Researcher: How does a small protein grip a site where greasy side chains lie among polar loops and exposed backbone? Here a 94-residue minibinder faces a PilZ domain-containing protein from Paenibacillus.

The target is: MNLRKEPFRYLFTEPHPCLLELTEFNGTPVSSKPAEAVLINLSKGGCKIVSGLNLHADTNQVVVKLHLPLTETPILCPATIQWQRAQDSTRFEYGLQFQLPPSEKERILVDLRTLAAERKIVVE

The starting binder is: GIVEQDIDLREEDGALIITIDFDQIAELFKDEDKLKEFVSIILDQYLEEELDKRGIDLDKYADYALVILQYGDNPIALFKLKPNGDLTVEEFSN

Co-folded model of the target and the binder:
């Protein structure tokens, strides 16, 4: 691997729906229902999403389970929210870092190859 | 354990009362500002659905809805929910 020090990020050519479920709030395990989100970009280690749900992650430590429907079987991906940015009063961007073992990260890479073959993603 | 909640709505004496009943006491109940933000997430996710299920028009309650947080029979907090979605803490138990 020659010049790349960081994982490639892949941009979706069309909006790619996903689901986001709050699982931990400031160290407390909690239950919530899935919220709709849109996947903007993706690497093996993280992603950027947009959701209408304000998780208040700018002032709280928030852990989610991201449902990644990259192919037929969604990957259930525990992730920490690294940053939050309001696009407006009703839409929020989130940078997520995946908390996955290497085998699950490898599954993401396999699915990314499938999506690239289908021309659904491009290198960012 | 995982903290779970049940949400109930009732209309009483011209007021809308929202009750959030938690199944256990947790560390998150110790800081009123953080509890408020968590409750805001829960209401953002569930309130509209619960209103629709019961045929309740939130616009009917122009001033405030009352939000009671409890663990079984034990009160945790009382909030006011304004029509614009703002949540203010009225009482907080430690």
């Amino acid at each position: 691997m020659n010049l790349r020090k960081e994982p490639f990020r892949y941009l979706f050519t069309e909006p790619h729906p996903c689901l986001l479920e709050l699982t931990e709030f400031n160290g407390t395990p909690v239950s919530s229902k899935p919220a709709e989100a849109v996947l903007i970009n993706l690497s093996k280690g993280g992603c950027k999403i947009v959701s209408g749900l304000n998780l208040h992650a700018d002032t709280n430590q928030v852990v989610v389970k991201l449902h990644l429907p990259l192919t037929e079987t969604p990957i259930l991906c525990p992730a920490t929210i690294q940053w939050q940015r309001a696009q407006d009063s009703t839409r929020f961007e989130y940078g997520l870092q995946f908390q996955l073992p290497p085998s699950e990260k490898e599954r993401i890479l396999v699915d990314l190859r499938t999506l690239a073959a289908e021309r659904k993603i491009v290198v960012e | 354990g995982i903290v779970e909640q049940d949400i109930d709505l009732r209309e009483e004496d011209g007021a809308l009362i929202i009750t959030i009943d938690f199944d256990q006491i947790a560390e998150l109940f110790k800081d009123e500002d953080k509890l408020k933000e968590f409750v805001s997430i829960i209401l953002d996710q569930y309130l509209e659905e619960e209103l629709d299920k019961r045929g309740i028009d939130l616009d009917k309650y122009a001033d405030y809805a009352l939000v009671i947080l409890q663990y079984g029979d034990n009160p945790i907090a009382l909030f006011k929910l304004k029509p614009n979605g703002d949540l203010t803490v009225e009482e907080f138990s430690n």

Modeller: It has to cover nonpolar surface while finding partners for the polar groups it takes away from water. All structures and outcomes here are computed predictions, with no experimental measurement behind them. Each round is compared with the parent, the best design so far.

Researcher: Binder E49, in the first helix, forms a salt bridge with target K33. What does E49D do?

Modeller: The calculation has no real preference, so the parent stays. Aspartate is one carbon shorter but still reaches the lysine.

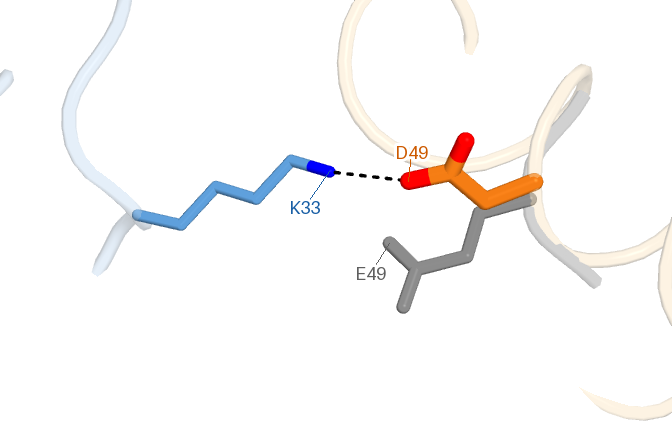
E49D beside target K33, with the old side chain gray, the new one orange and target residues blue. These views use one predicted model apiece and draw its polar contacts as dashes; the discussion ignores those that don't recur across predictions.

Researcher: And E37R/I42V, in the same helix? E37 rests against target H56 and hydrogen-bonds to T59 and N60, while I42 grazes target S31.

Modeller: That pair is strongly disfavored, and no reliable binding pose emerges. A long, positive arginine may not suit a place that takes a hydrogen-bond acceptor, but the two replacements cannot be separated.

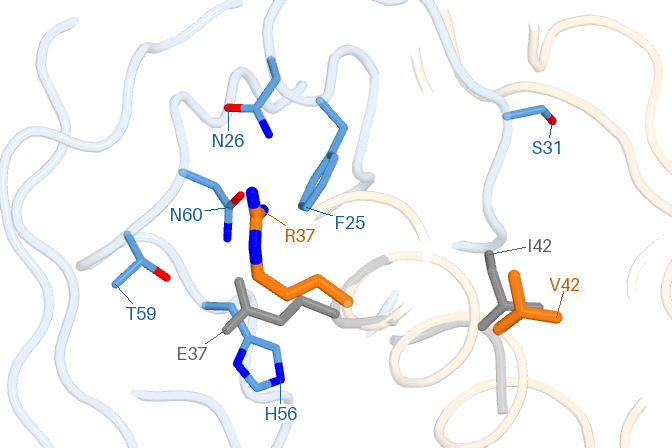
E37R/I42V overlaid on the parent's pose, near target S31, H56, T59 and N60.

Researcher: Binder loop residue E27 only brushes target T28. How does E27M fare?

Modeller: It is heavily disfavored by the calculation, leaving no trustworthy pose. So faint a contact does not explain the loss.

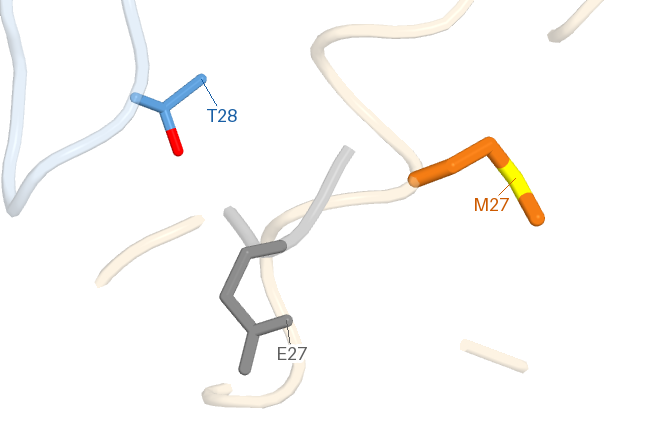
E27M overlaid on the parent's pose, beside target T28.

Researcher: What about V3Y? V3, in the binder's opening loop, makes backbone-to-backbone hydrogen bonds with target P29 and S31.

Modeller: The calculation strongly disfavors it and cannot place the binder with confidence. Perhaps the bulky ring keeps the two backbones from pairing.

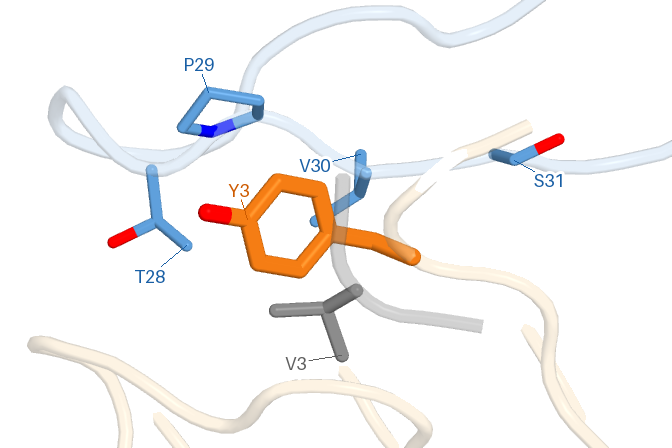
V3Y with target T28, P29, V30 and S31.

Researcher: On the binder helix, F38 nestles against target L22, F25 and V30. What happens with F38L?

Modeller: It comes out about level. Leucine keeps only F25 of those partners, while binder K34 trades a hydrogen bond to target T59's backbone for contact with N26. A smaller hydrophobic group apparently suffices.

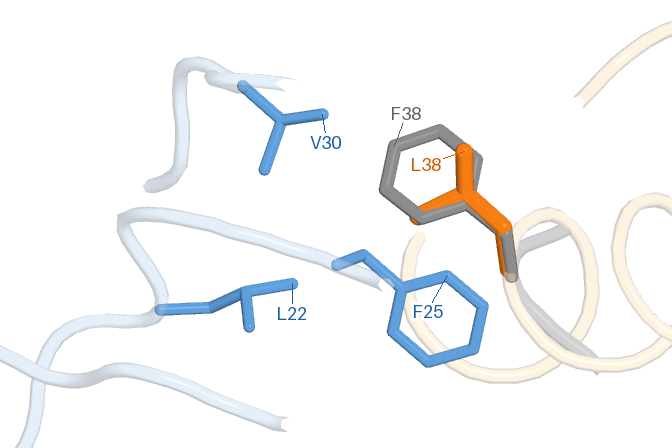
F38L among target L22, F25 and V30.

Researcher: Further along, binder Q45 lies against target K33 and L53, hydrogen-bonding to K33 through both backbone and side chain. What of Q45L?

Modeller: This is favored by the calculation and becomes the parent. Leucine gives up the side-chain hydrogen bond, keeps the backbone one and settles against target A35 and L53. Covering those nonpolar residues probably pays better than a bond that water can also supply.

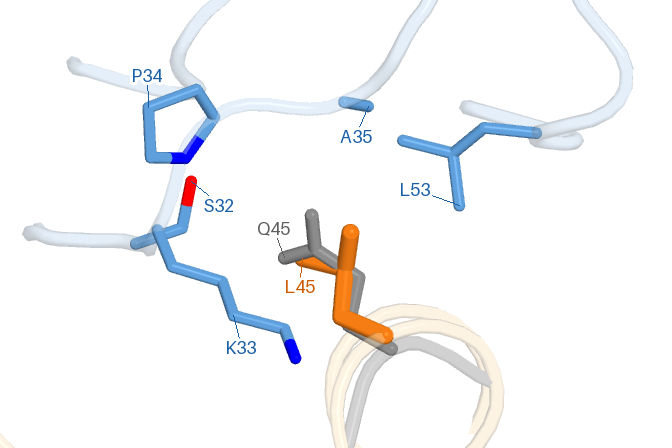
Q45L with target K33, A35 and L53.

Researcher: Its neighbor D44 makes only glancing contact with target L53. Does D44Q matter?

Modeller: Hardly, and it is not kept. Glutamine meets target L53 and N54 and bonds to the N54 backbone. Binder S40 gains a hydrogen bond to target H56, but binder I41 loses target L53. Extra contacts need not improve predicted binding.

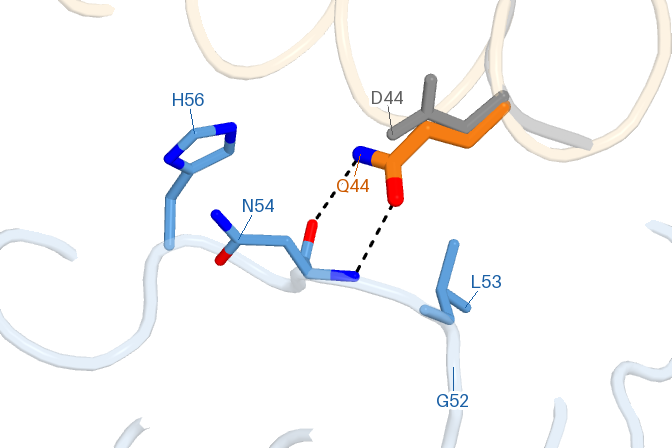
D44Q near target L53, N54 and H56.

Researcher: Consider F38Y/V39A. F38 sits on target L22, F25 and V30, whereas V39 has no lasting target contact.

Modeller: The pair is disfavored by a wide margin. Tyrosine keeps the same partners, but the binder's opening segment shifts: V3 loses its backbone bonds, Q5 now uses its backbone instead of its side chain to bond to target S31, and E4 meets target S32 and K33. Either a hydroxyl in greasy surroundings or weaker packing within the binder could be responsible.

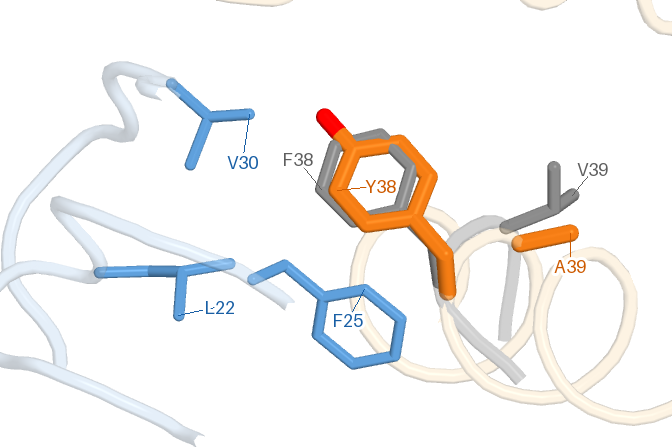
F38Y/V39A with target L22, F25 and V30.

Researcher: With L45 in place, binder E49 still pairs with target K33. How does E49D do on this parent?

Modeller: It is neither favored nor disfavored. The salt bridge survives, suggesting that either acid's reach is enough.

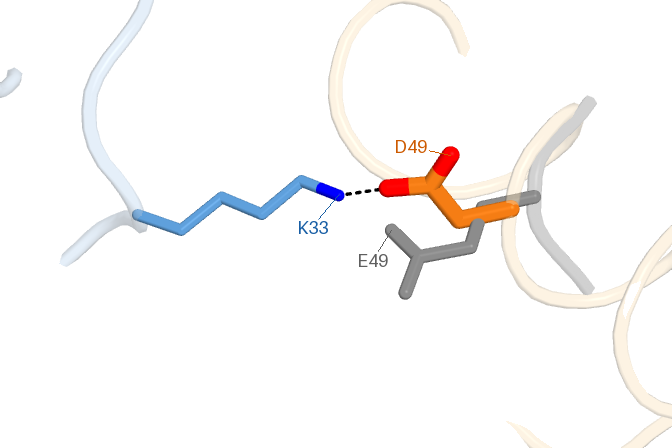
E49D next to target K33.

Researcher: And G1S/E49D, changing both that salt-bridge partner and a glycine that skims target P29?

Modeller: The result is much like the parent's. Serine stays at the fringe and aspartate holds the bridge, so the interface has little reason to change.

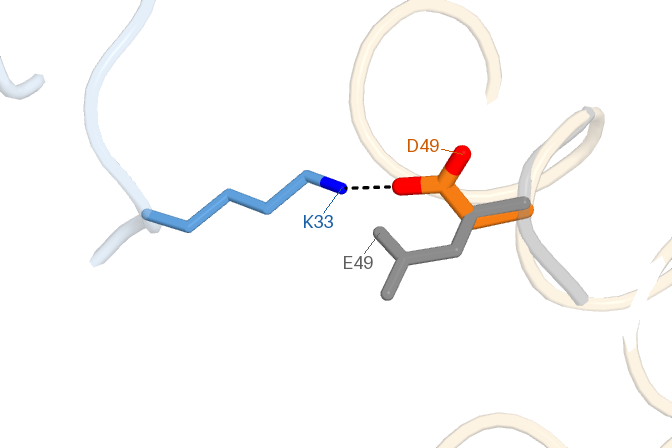
The E49D replacement with target K33.

Researcher: What about I41H/L45E? I41 touches target L22, F25, L53, L55 and H56. L45 covers target A35 and L53, and its backbone bonds to K33.

Modeller: The calculation sharply disfavors this, and no dependable pose remains. Burying polar or charged groups against a largely hydrophobic patch is probably costly, though neither replacement can be blamed alone.

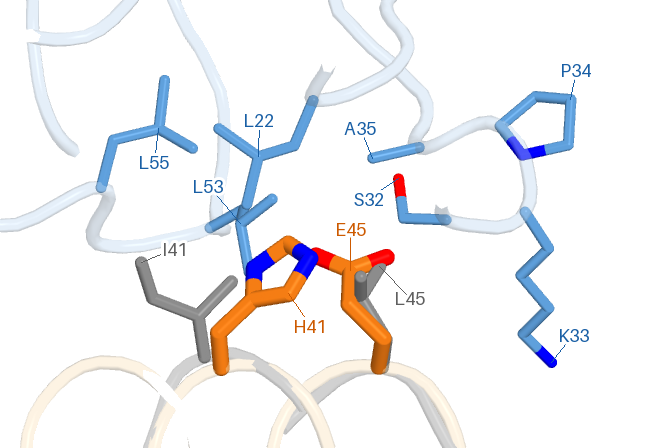
I41H/L45E overlaid on the parent's pose, near target L22, A35, L53 and L55.

Researcher: What does G1S do alone, given the glycine's fleeting contact with target P29?

Modeller: It makes no appreciable difference. Serine likewise scarcely reaches the proline, so its hydroxyl seems to add nothing.

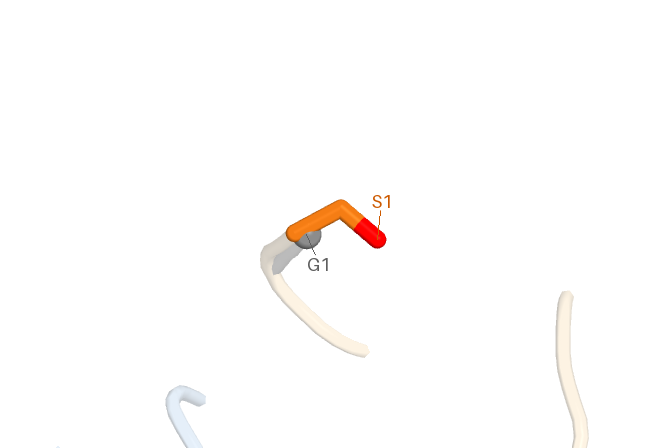
G1S, with no target residue close enough to draw.

Researcher: Neither Q24, in a binder loop, nor V89, in its fifth strand, consistently touches the target. How about Q24K/V89I?

Modeller: The calculation is indifferent. Both new side chains also lack steady target contacts, which probably explains the tolerance.

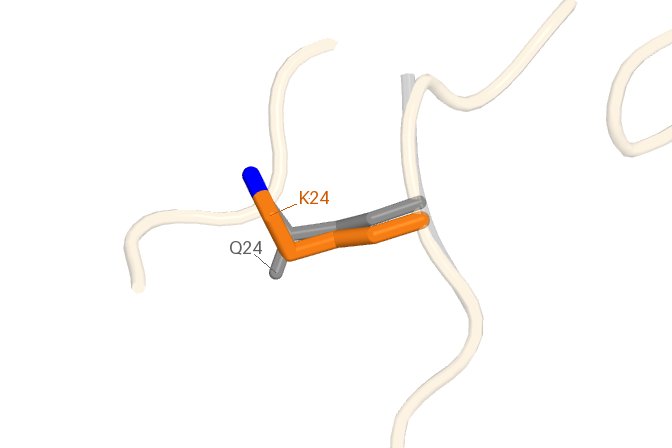
Q24K, with no target residue near enough to show.

Researcher: Binder I2 lies along target P29, V30 and S31. What follows from I2T?

Modeller: It roughly ties with the parent. Threonine touches the same residues, perhaps because it shares isoleucine's branching next to the backbone.

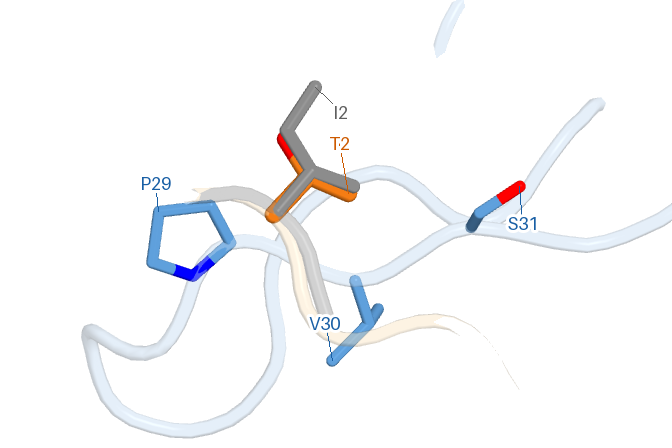
I2T along target P29, V30 and S31.

Researcher: What about E37D, where the glutamate leans on target H56 and hydrogen-bonds to T59 and N60?

Modeller: Neither version is clearly favored, so the parent stands. Aspartate keeps H56 and the N60 bond but misses T59, while binder S40 gains a bond to target H56. Those changes may offset each other.

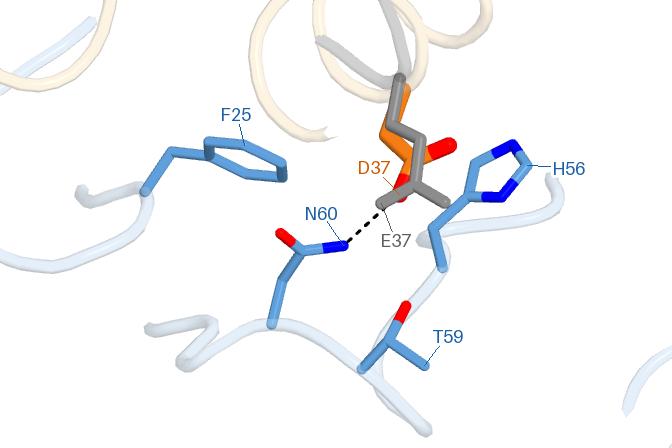
E37D with target H56, T59 and N60.

Researcher: And L28F/E37D? In the parent, loop residue L28 touches target F25 and T28, and E37 engages target H56, T59 and N60.

Modeller: The calculation favors the pair, and both replacements join L45 in the new parent. Each keeps its predecessor's partners. Binder S40 bonds to target H56, and binder K34 moves from target T59 to N26. Binder Q5 loses its bond to target S31, and binder I41 loses target L53. Since E37D alone is neutral, the broader aromatic surface plausibly helps, but it may depend on the aspartate.

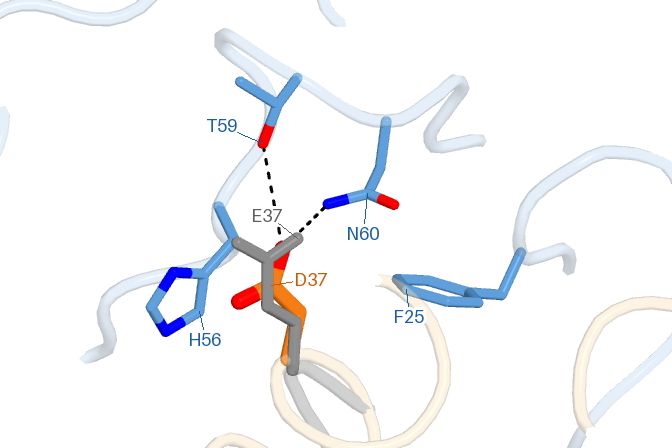
The E37D replacement near target F25, H56, T59 and N60.

Researcher: Binder K34 now rests on target N26, while D37 touches target H56 and bonds to T59 and N60. What does K34R/D37N give?

Modeller: An essentially even result, and the parent is retained. Arginine keeps N26 and asparagine keeps H56 and N60, although the T59 bond and binder S40's bond disappear. A negative charge at binder position 37 therefore seems dispensable, at least in this pairing.

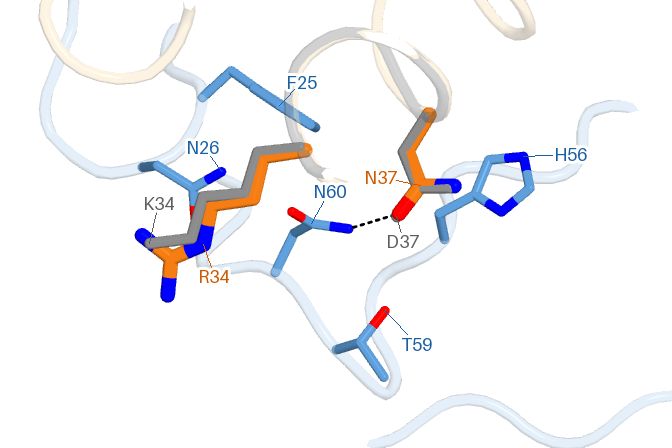
K34R/D37N with target N26, H56, T59 and N60.

Researcher: Binder E4, in the opening loop, just reaches target S31. How does E4D compare?

Modeller: The calculation finds little between them, so E4 stays. Aspartate sits more steadily against S31, apparently too small a change to matter.

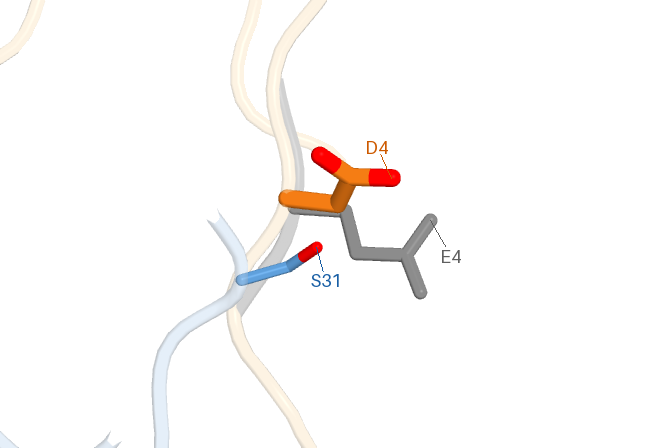
E4D beside target S31.

Researcher: Which design comes out best overall?

Modeller: The one carrying L28F/E37D/Q45L. It is strongly favored over the start, and its interface is predicted with confidence.

Its sequence is: GIVEQDIDLREEDGALIITIDFDQIAEFFKDEDKLKDFVSIILDLYLEEELDKRGIDLDKYADYALVILQYGDNPIALFKLKPNGDLTVEEFSN

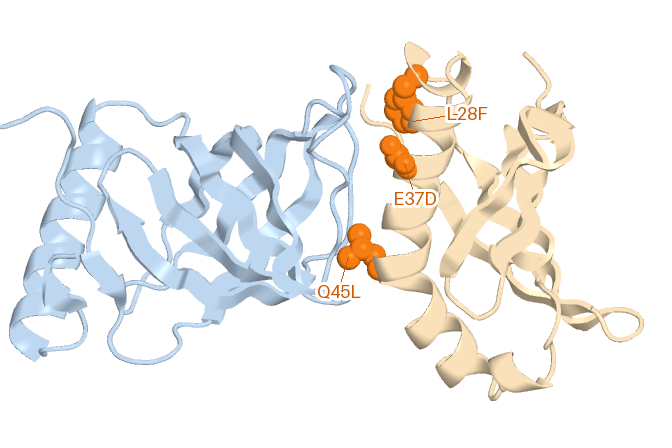
The final complex, with the target pale blue, the binder pale orange and the L28F/E37D/Q45L side chains as orange spheres.

Researcher: What does this target want from a binder?

Modeller: The predictions favor a hydrophobic helix face, with binder F38, I41 and L45 covering target L22, F25, V30, A35, L53 and L55. Leucine over glutamine at 45 is the clearest single gain. Position 38 accepts phenylalanine or leucine, and a loop phenylalanine at 28, against target F25 and T28, is favored together with D37.

Around that patch, the favored design keeps its polar anchors. Binder V3 pairs its backbone with target P29 and S31. An acid at binder position 37 bonds to target N60, as does asparagine alongside R34, and binder S40 bonds to target H56. Target K33 takes hydrogen bonds from binder Y46 and the L45 backbone, plus a salt bridge from either acid at 49.

The predictions argue against tyrosine at binder position 3 and, for unclear reasons, methionine at 27. They also disfavor E37R/I42V, F38Y/V39A and I41H/L45E, each known only as a pair. Overall, they favor keeping the center greasy and the backbone pairing intact, with modest freedom at the polar rim.